Side-chain substitutions in a nanobody against YcnE

The target is the putative monooxygenase YcnE from Alphaproteobacteria.

Target sequence: MLIVTGTVEVSVEGVEKAAKAAQEMVAETVKEPGCLIYEFSQILGHANRFRVYEEWQDQAALEAHFSAPHMAAFQAVLGEVGVTSSDIYRVAGGEKQPLR

Starting nanobody, numbered sequentially rather than by an antibody scheme: EVQLVESGGGLVQPGGSLRLSCAASGFTFSNWWMSWVRQAPGKGLEWIGRIDLKGETDYNPSLKSLVTISRDNSKNTLYLQMNSLRAEDTATYYCARLNLLYIGADPDDLRLLAYWGQGTTVTVSS

Folding the sequences together gives this model.
């Protein structure tokens, strides 16, 4: 199981368009084989900063995601509004455990 | 239509220098991080480096002393300056556009490159 998470910032002018595109991206991504979780959250106090949280069954599922048509559509919107920063990473290995 | 067209390849002697260009069209070039990648004959793809929107670069450590990446947003053009070329630098050189979500991931993960040019060939030979 792989976790992919981090933050992305867009231009202030592009926030509404980016948020709408992110909703459409989530709606399609959750249908992908091996997608366990796929969420975007807007950061409180930083309207143009979003946290993504993704869980993928394996590396093959994540790699198929990179070439999905909805990924290309989302990238086109991000390219038009402008991504001002991105710090997204993967966590491989390990297992989710109850807190207690 | 997104297009990336590399040029400037050719024959160069060992120790020589060469500047490659990548002409971009069909997208807002200034909003995209860009990369250079190469493939030597019979070898796999090798990441050279990337450049962000502000012109800051990150390079493959094994190539850092040989290359400089720059961009001119007014001309929609990406550049690769190569110096002190060696026979092992013989390759096809590609420019590519990065996936904007995963820029901070592994910088040498070539699967994150969304669009690729057709390449320009550099031959380093006596």
């Amino acid at each position: 199981m792989l976790i992919v998470t981090g933050t992305v910032e867009v231009s202030v002018e592009g926030v509404e368009k980016a948020a709408k595109a992110a909703q459409e991206m989530v709606a399609e991504t959750v249908k992908e084989p091996g997608c366990l979780i796929y969420e975007f959250s807007q950061i409180l106090g930083h309207a143009n900063r979003f946290r993504v949280y993704e869980e993928w069954q394996d590396q093959a599922a994540l790699e198929a995601h990179f070439s999905a048509p909805h990924m290309a559509a989302f990238q086109a919107v991000l390219g038009e509004v402008g991504v001002t920063s991105s710090d997204i990473y993967r966590v491989a290995g390990g297992e989710k455990q109850p807190l207690r | 239509e997104v297009q990336l067209v590399e040029s400037g390849g050719g024959l160069v002697q060992p120790g020589g220098s060469l500047r490659l260009s990548c002409a971009a069209s069909g997208f807002t070039f200034s909003n995209w991080w860009m990369s250079w990648v190469r493939q030597a004959p019979g070898k796999g793809l090798e990441w050279i480096g990337r450049i962000d929107l502000k012109g800051e670069t990150d390079y493959n450590p094994s190539l850092k002393s040989l290359v400089t990446i720059s961009r001119d947003n007014s001309k929609n053009t990406l550049y690769l300056q190569m110096n002190s070329l060696r026979a092992e630098d013989t390759a096809t050189y590609y420019c590519a556009r990065l996936n904007l979500l995963y820029i901070g991931a592994d910088p040498d993960d070539l699967r994150l490159l969304a669009y690729w040019g057709q390449g320009t060939t550099v031959t380093v030979s006596s």

All structures and effects described here are a model's predictions, plausible but untested by experiment.

Does Y102N make the starting nanobody a better or a worse binder? A worse one, the model predicts. In the binder's CDR3 loop, Tyr102 lies against target Val4, Glu54, Phe66, Met71 and Ile88 and hydrogen-bonds to Glu54 and His65. Asparagine only grazes Phe66, apparently too short to fill this pocket, and binder Leu101 loses its backbone hydrogen bond to target Ser86.

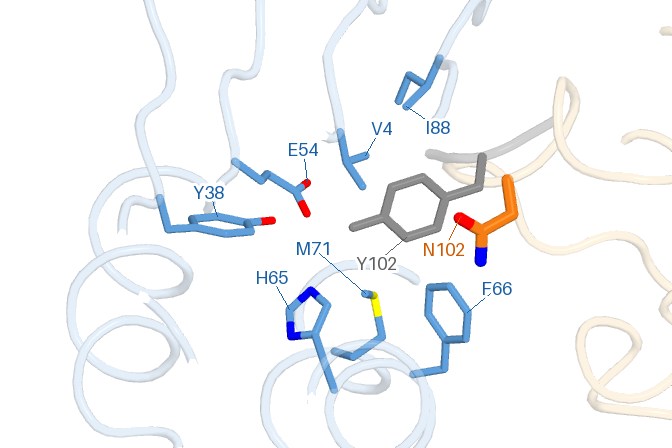
Y102N, with the old side chain gray, the new one orange, and target residues including Glu54, His65 and Phe66 blue. Each close-up shows one of several predicted models, with close polar atoms joined by dashes; the text follows the consensus of the predictions, so the two can differ.

Where does N99S belong: stronger binder, weaker binder, or no change? Weaker, by prediction. Asn99 in CDR3 both hydrogen-bonds to target Gln75 and rests against it. The smaller serine keeps the bond but gives up the packing, which may explain the decline. The hydrogen bond from binder Thr28 to target Glu80 also disappears.

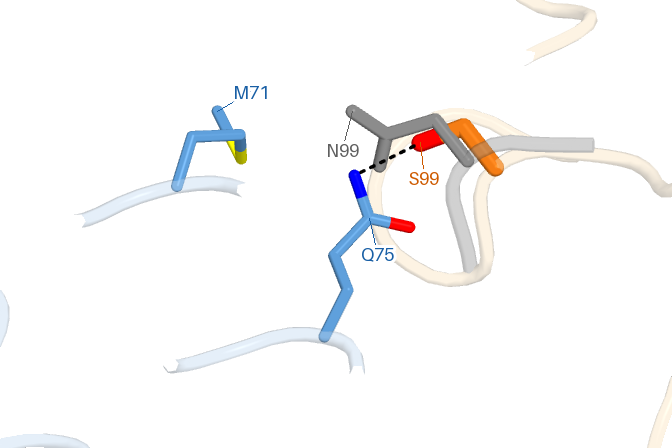
N99S beside target Met71 and Gln75.

Does W32Q raise binding? No, it is expected to lower it. Trp32 in CDR1 covers Gln75 and Gly79 on a target helix, where glycine plausibly leaves room for a broad ring. Glutamine merely brushes Gly79, and the binder's Thr28 bond is again lost.

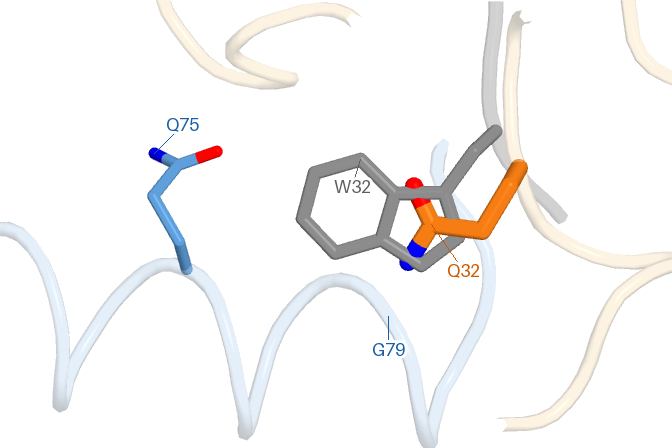
W32Q beside target Gln75 and Gly79.

What happens to binding in the D52N/L98I variant? It likely stays put, and neither substitution is kept. Position 52 in CDR2 has no lasting target contact with either side chain, and position 98 in CDR3 only skims target Gln75 in both forms. The binder's Thr28 bond vanishes here too, suggesting that its loss alone costs little.

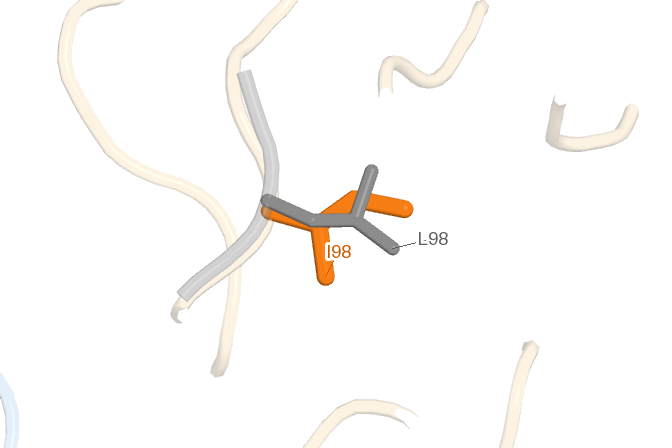
L98I, with no target residue near enough to be drawn.

Would L112V make the binder better? Probably not; predicted binding looks unchanged, so leucine stays. Both side chains at this CDR3 position lean on target Phe66, which seems to accept a smaller hydrophobic partner. Once more, the binder loses its Thr28 bond without evident cost.

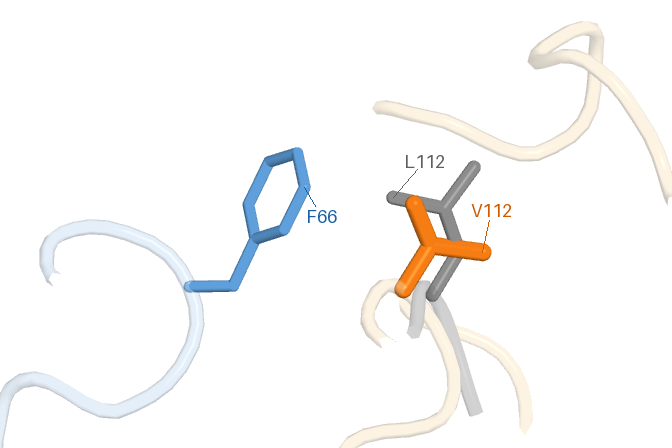
L112V beside target Phe66.

Is the W32M/L53Y variant a better or a worse binder? Worse, according to the model. Beforehand, binder Trp32 covers target Gln75 and Gly79, while Leu53 in CDR2 just reaches target Val83. The variant cannot be placed reliably on the target, so there are no new contacts to interpret, and neither substitution can be blamed alone.

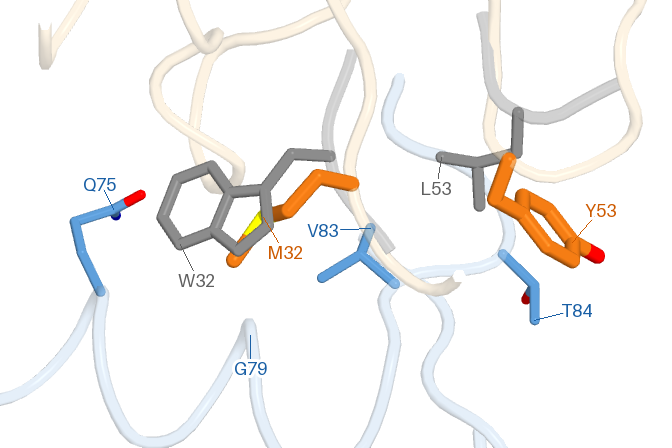
W32M/L53Y with target Gln75, Gly79, Val83 and Thr84.

Does L101F count as stronger, weaker, or no change? Its computed binding is weaker. Leu101 in CDR3 nestles among target Phe40, Met71, Phe74 and Leu78. Phenylalanine gains Val8 and Val52, loses Met71 and keeps the backbone bond to Ser86, while the binder's Thr28 bond drops out. The rigid ring may suit this hydrophobic pocket less well despite reaching further into it.

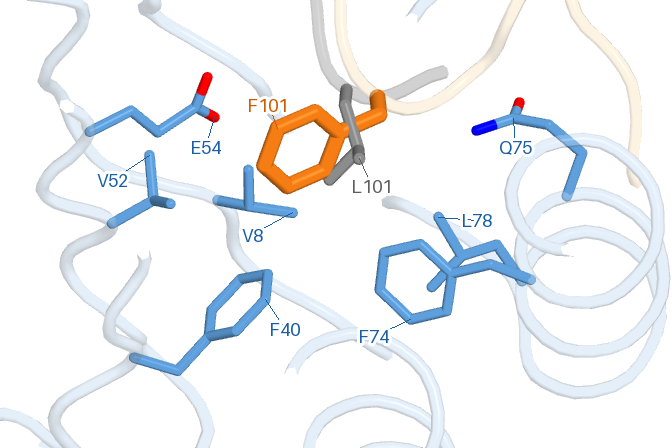
L101F among target Val8, Phe40, Val52, Phe74 and Leu78.

Is binding raised by N99Q? No, the prediction is that it falls. Glutamine carries the same amide as binder Asn99 on a longer arm, yet it loses the hydrogen bond to target Gln75 and hardly meets that residue. Binder Leu112 also leaves target Phe66, and the binder's Thr28 bond goes. With serine faring worse too, asparagine's length seems to matter.

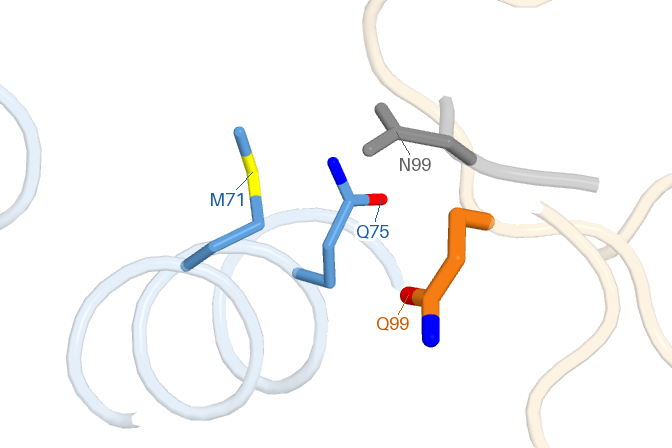
N99Q beside target Met71 and Gln75.

What becomes of binding with N31Y/Y102N? It is predicted to drop steeply. In the starting design, Asn31 in CDR1 hydrogen-bonds to the backbone of target Gly79 and touches Gly82, while binder Tyr102 fills its pocket. The model finds no dependable arrangement for the variant. Y102N is already harmful alone, and N31Y may add to the damage.

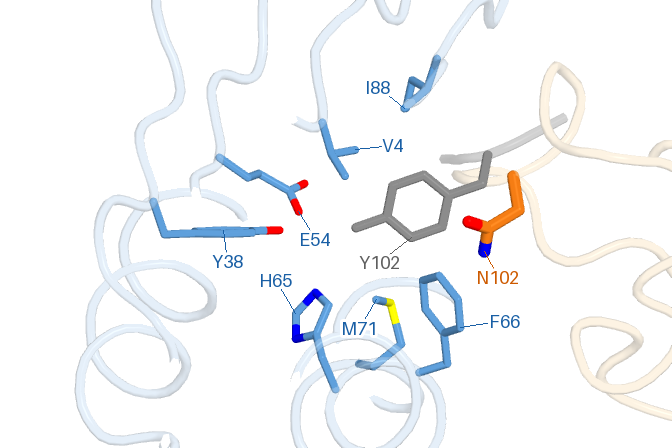
Y102N from the double variant, with target residues including Glu54, His65 and Phe66.

Would G104N improve the binder? Probably, yes: modelled binding improves, and this variant becomes the current lead. Gly104 in CDR3 only skirts the target strand from Ser86 to Ile88, whereas asparagine hydrogen-bonds to the Ser86 backbone and to Asp87. Binder Leu101 also gains contact with target Val8. These gains appear to outweigh two lost hydrogen bonds, from binder Tyr102 to target His65 and between the backbones of binder Ala105 and target Ile88.

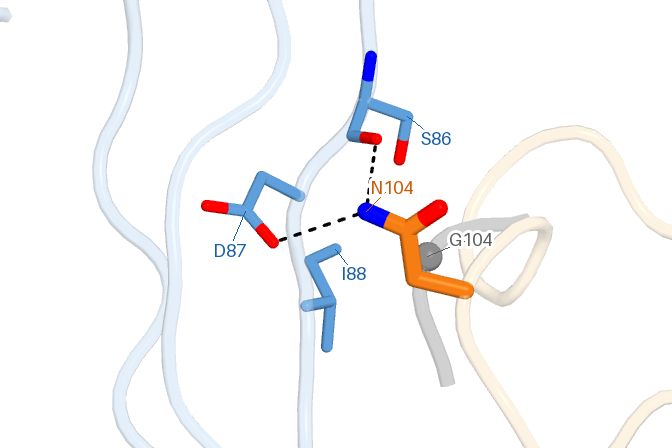
G104N beside target Ser86, Asp87 and Ile88.

Does R111G turn the current lead into a better or a worse binder? Neither; predicted binding stays comparable, and arginine is retained. Arg111 in CDR3 lies against target Glu63 and forms a salt bridge with it. Glycine loses both interactions and only grazes target Phe66, while binder Asp109 ends up near the similarly charged Glu63. The contacts do not explain why this costs so little.

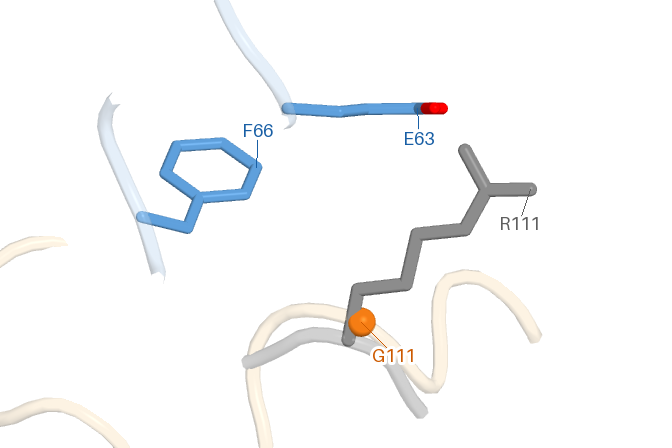
R111G with target Glu63 and Phe66.

Which describes L100V/I103L: stronger, weaker, or no change? Weaker, in the model. At CDR3 position 100, valine keeps leucine's contacts with target Leu78 and Val83 and adds packing on Gln75, but of the backbone bonds to Gln75 and Ser86 only the first survives. Binder position 103 touches Ser86 either way. Binder Leu101 loses target Met71, and binder Tyr102 its bond to target Glu54, so the two changes in branching may together unsettle the loop.

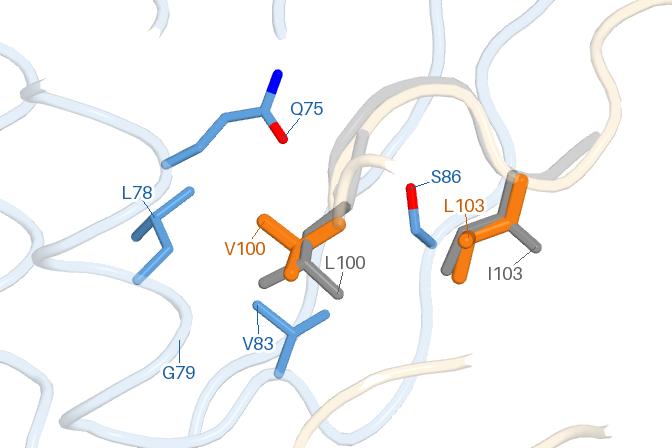
L100V/I103L with target Gln75, Leu78, Val83 and Ser86.

Does W32Y increase binding? No, it is predicted to reduce it sharply. Like binder Trp32, tyrosine lies over target Gly79, but it trades packing on Gln75 for a hydrogen bond to that residue's backbone. Binder Asn31 also gains packing on Gly79. Tryptophan's larger face may be what counts, though the contacts hardly explain so large a fall.

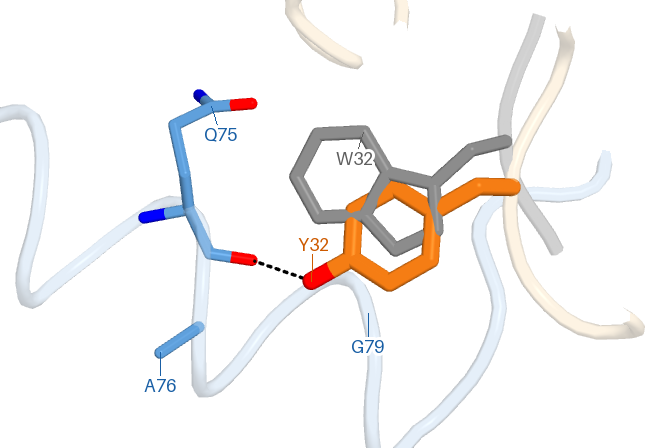
W32Y beside target Gln75, Ala76 and Gly79.

How does binding respond to N31H/R111K? It is expected to hold steady, and the current lead stands. Binder His31 preserves asparagine's hydrogen bond to the target's Gly79 backbone and adds contact with Gly82. Binder Lys111 reproduces arginine's packing and salt bridge with target Glu63. Each replacement seems able to do its predecessor's job.

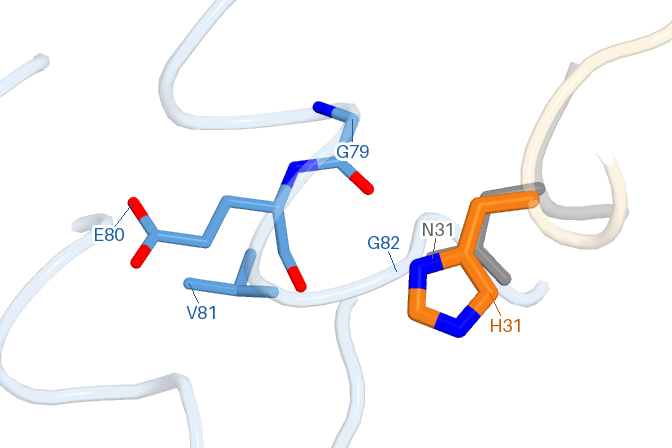
N31H beside target Gly79, Glu80, Val81 and Gly82.

Would L101F make the binder better now that it carries Asn104? Probably not; the prediction is far worse. Binder Leu101 here contacts target Val8, Met71, Phe74, Leu78 and Ile88. Phenylalanine exchanges Met71 for Phe40 and Val52, and binder Tyr102 regains its bond to target His65. The contacts alone do not explain the drop, but a loss in both backgrounds suggests that the pocket prefers leucine's shape.

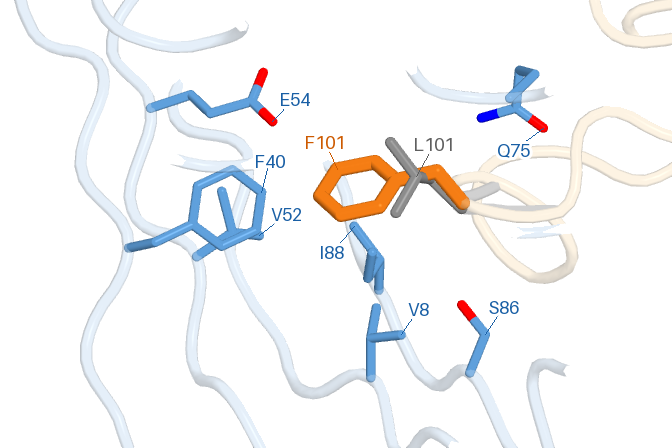
L101F with target residues including Val8, Phe40, Val52 and Ile88.

Does A105L give a better or a worse binder? A better one, by prediction, and it joins G104N in the current lead. Ala105 in CDR3 has no stable target contact at this stage, while leucine reaches target Phe66, Tyr89 and Arg90, plausibly burying nonpolar surface that alanine cannot. Binder Tyr102 also settles against target Glu54 and His65 and recovers its His65 hydrogen bond, although binder Leu101 loses target Met71.

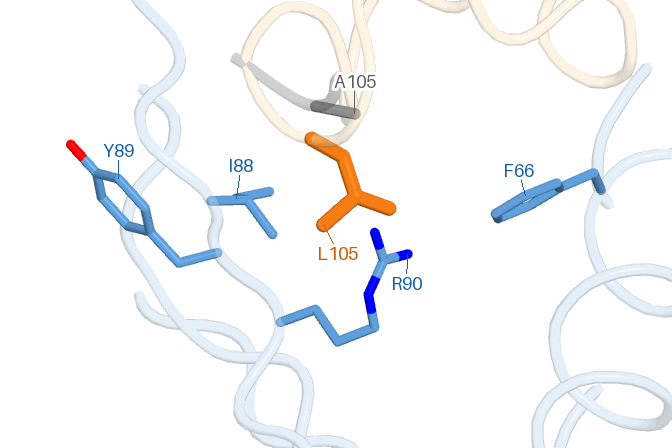
A105L with target Phe66, Ile88, Tyr89 and Arg90.

Where does L98F/A114D fall: stronger, weaker, or no change? Its computed binding is stronger, and both CDR3 substitutions are kept. Phe98 gives up leucine's faint contact with target Gln75, while Asp114 makes a faint one where alanine had no steady partner. Binder Asn99 loses its hydrogen bond to Gln75. These contacts do not explain the gain, and neither substitution can take the credit alone.

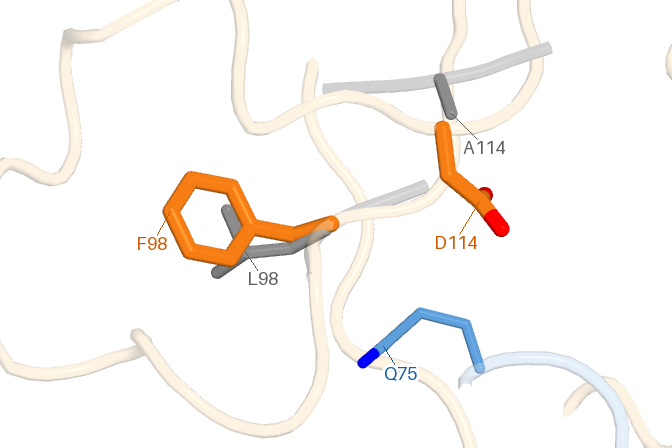
L98F/A114D with target Gln75.

The best design overall carries L98F/G104N/A105L/A114D. It is predicted to bind far better than the starting nanobody, with a confidently modelled interface.

Final sequence: EVQLVESGGGLVQPGGSLRLSCAASGFTFSNWWMSWVRQAPGKGLEWIGRIDLKGETDYNPSLKSLVTISRDNSKNTLYLQMNSLRAEDTATYYCARFNLLYINLDPDDLRLLDYWGQGTTVTVSS

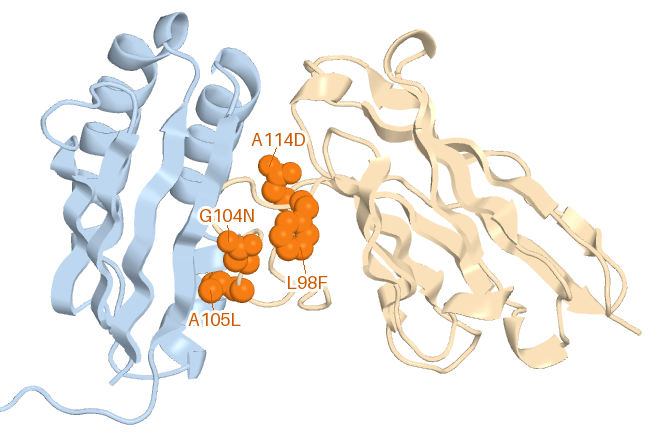
The final complex, with the target pale blue, the binder pale orange and the side chains that differ from the start as orange spheres.

The predictions favor an interface carried by CDR3. Binder Leu100 and Leu101 supply aliphatic side chains to the hydrophobic patch around target Leu78, and binder Tyr102 offers a ring to target Phe66, Met71 and Ile88 along with hydrogen bonds to Glu54 and His65. Along the target strand from Ser86 to Arg90, the model favors a hydrogen-bonding asparagine at binder position 104 and a hydrophobic leucine at 105. In the final design, binder Asn104 also bonds to target Tyr89, and binder Asp106 forms a salt bridge with target Arg90. Against the target helix bearing Gln75, the preference is for the binder's broad Trp32 in CDR1 and for Asn99, whose packing may matter more than its hydrogen bond.

Binder positions 111 and 112 appear tolerant, histidine can serve at 31, and the Thr28 bond seems dispensable. Binder Phe98 and Asp114 are supported only as a pair. The predictions argue against shrinking the binder's Trp32 or Tyr102, resizing Asn99, putting phenylalanine at 101, or combining L100V with I103L.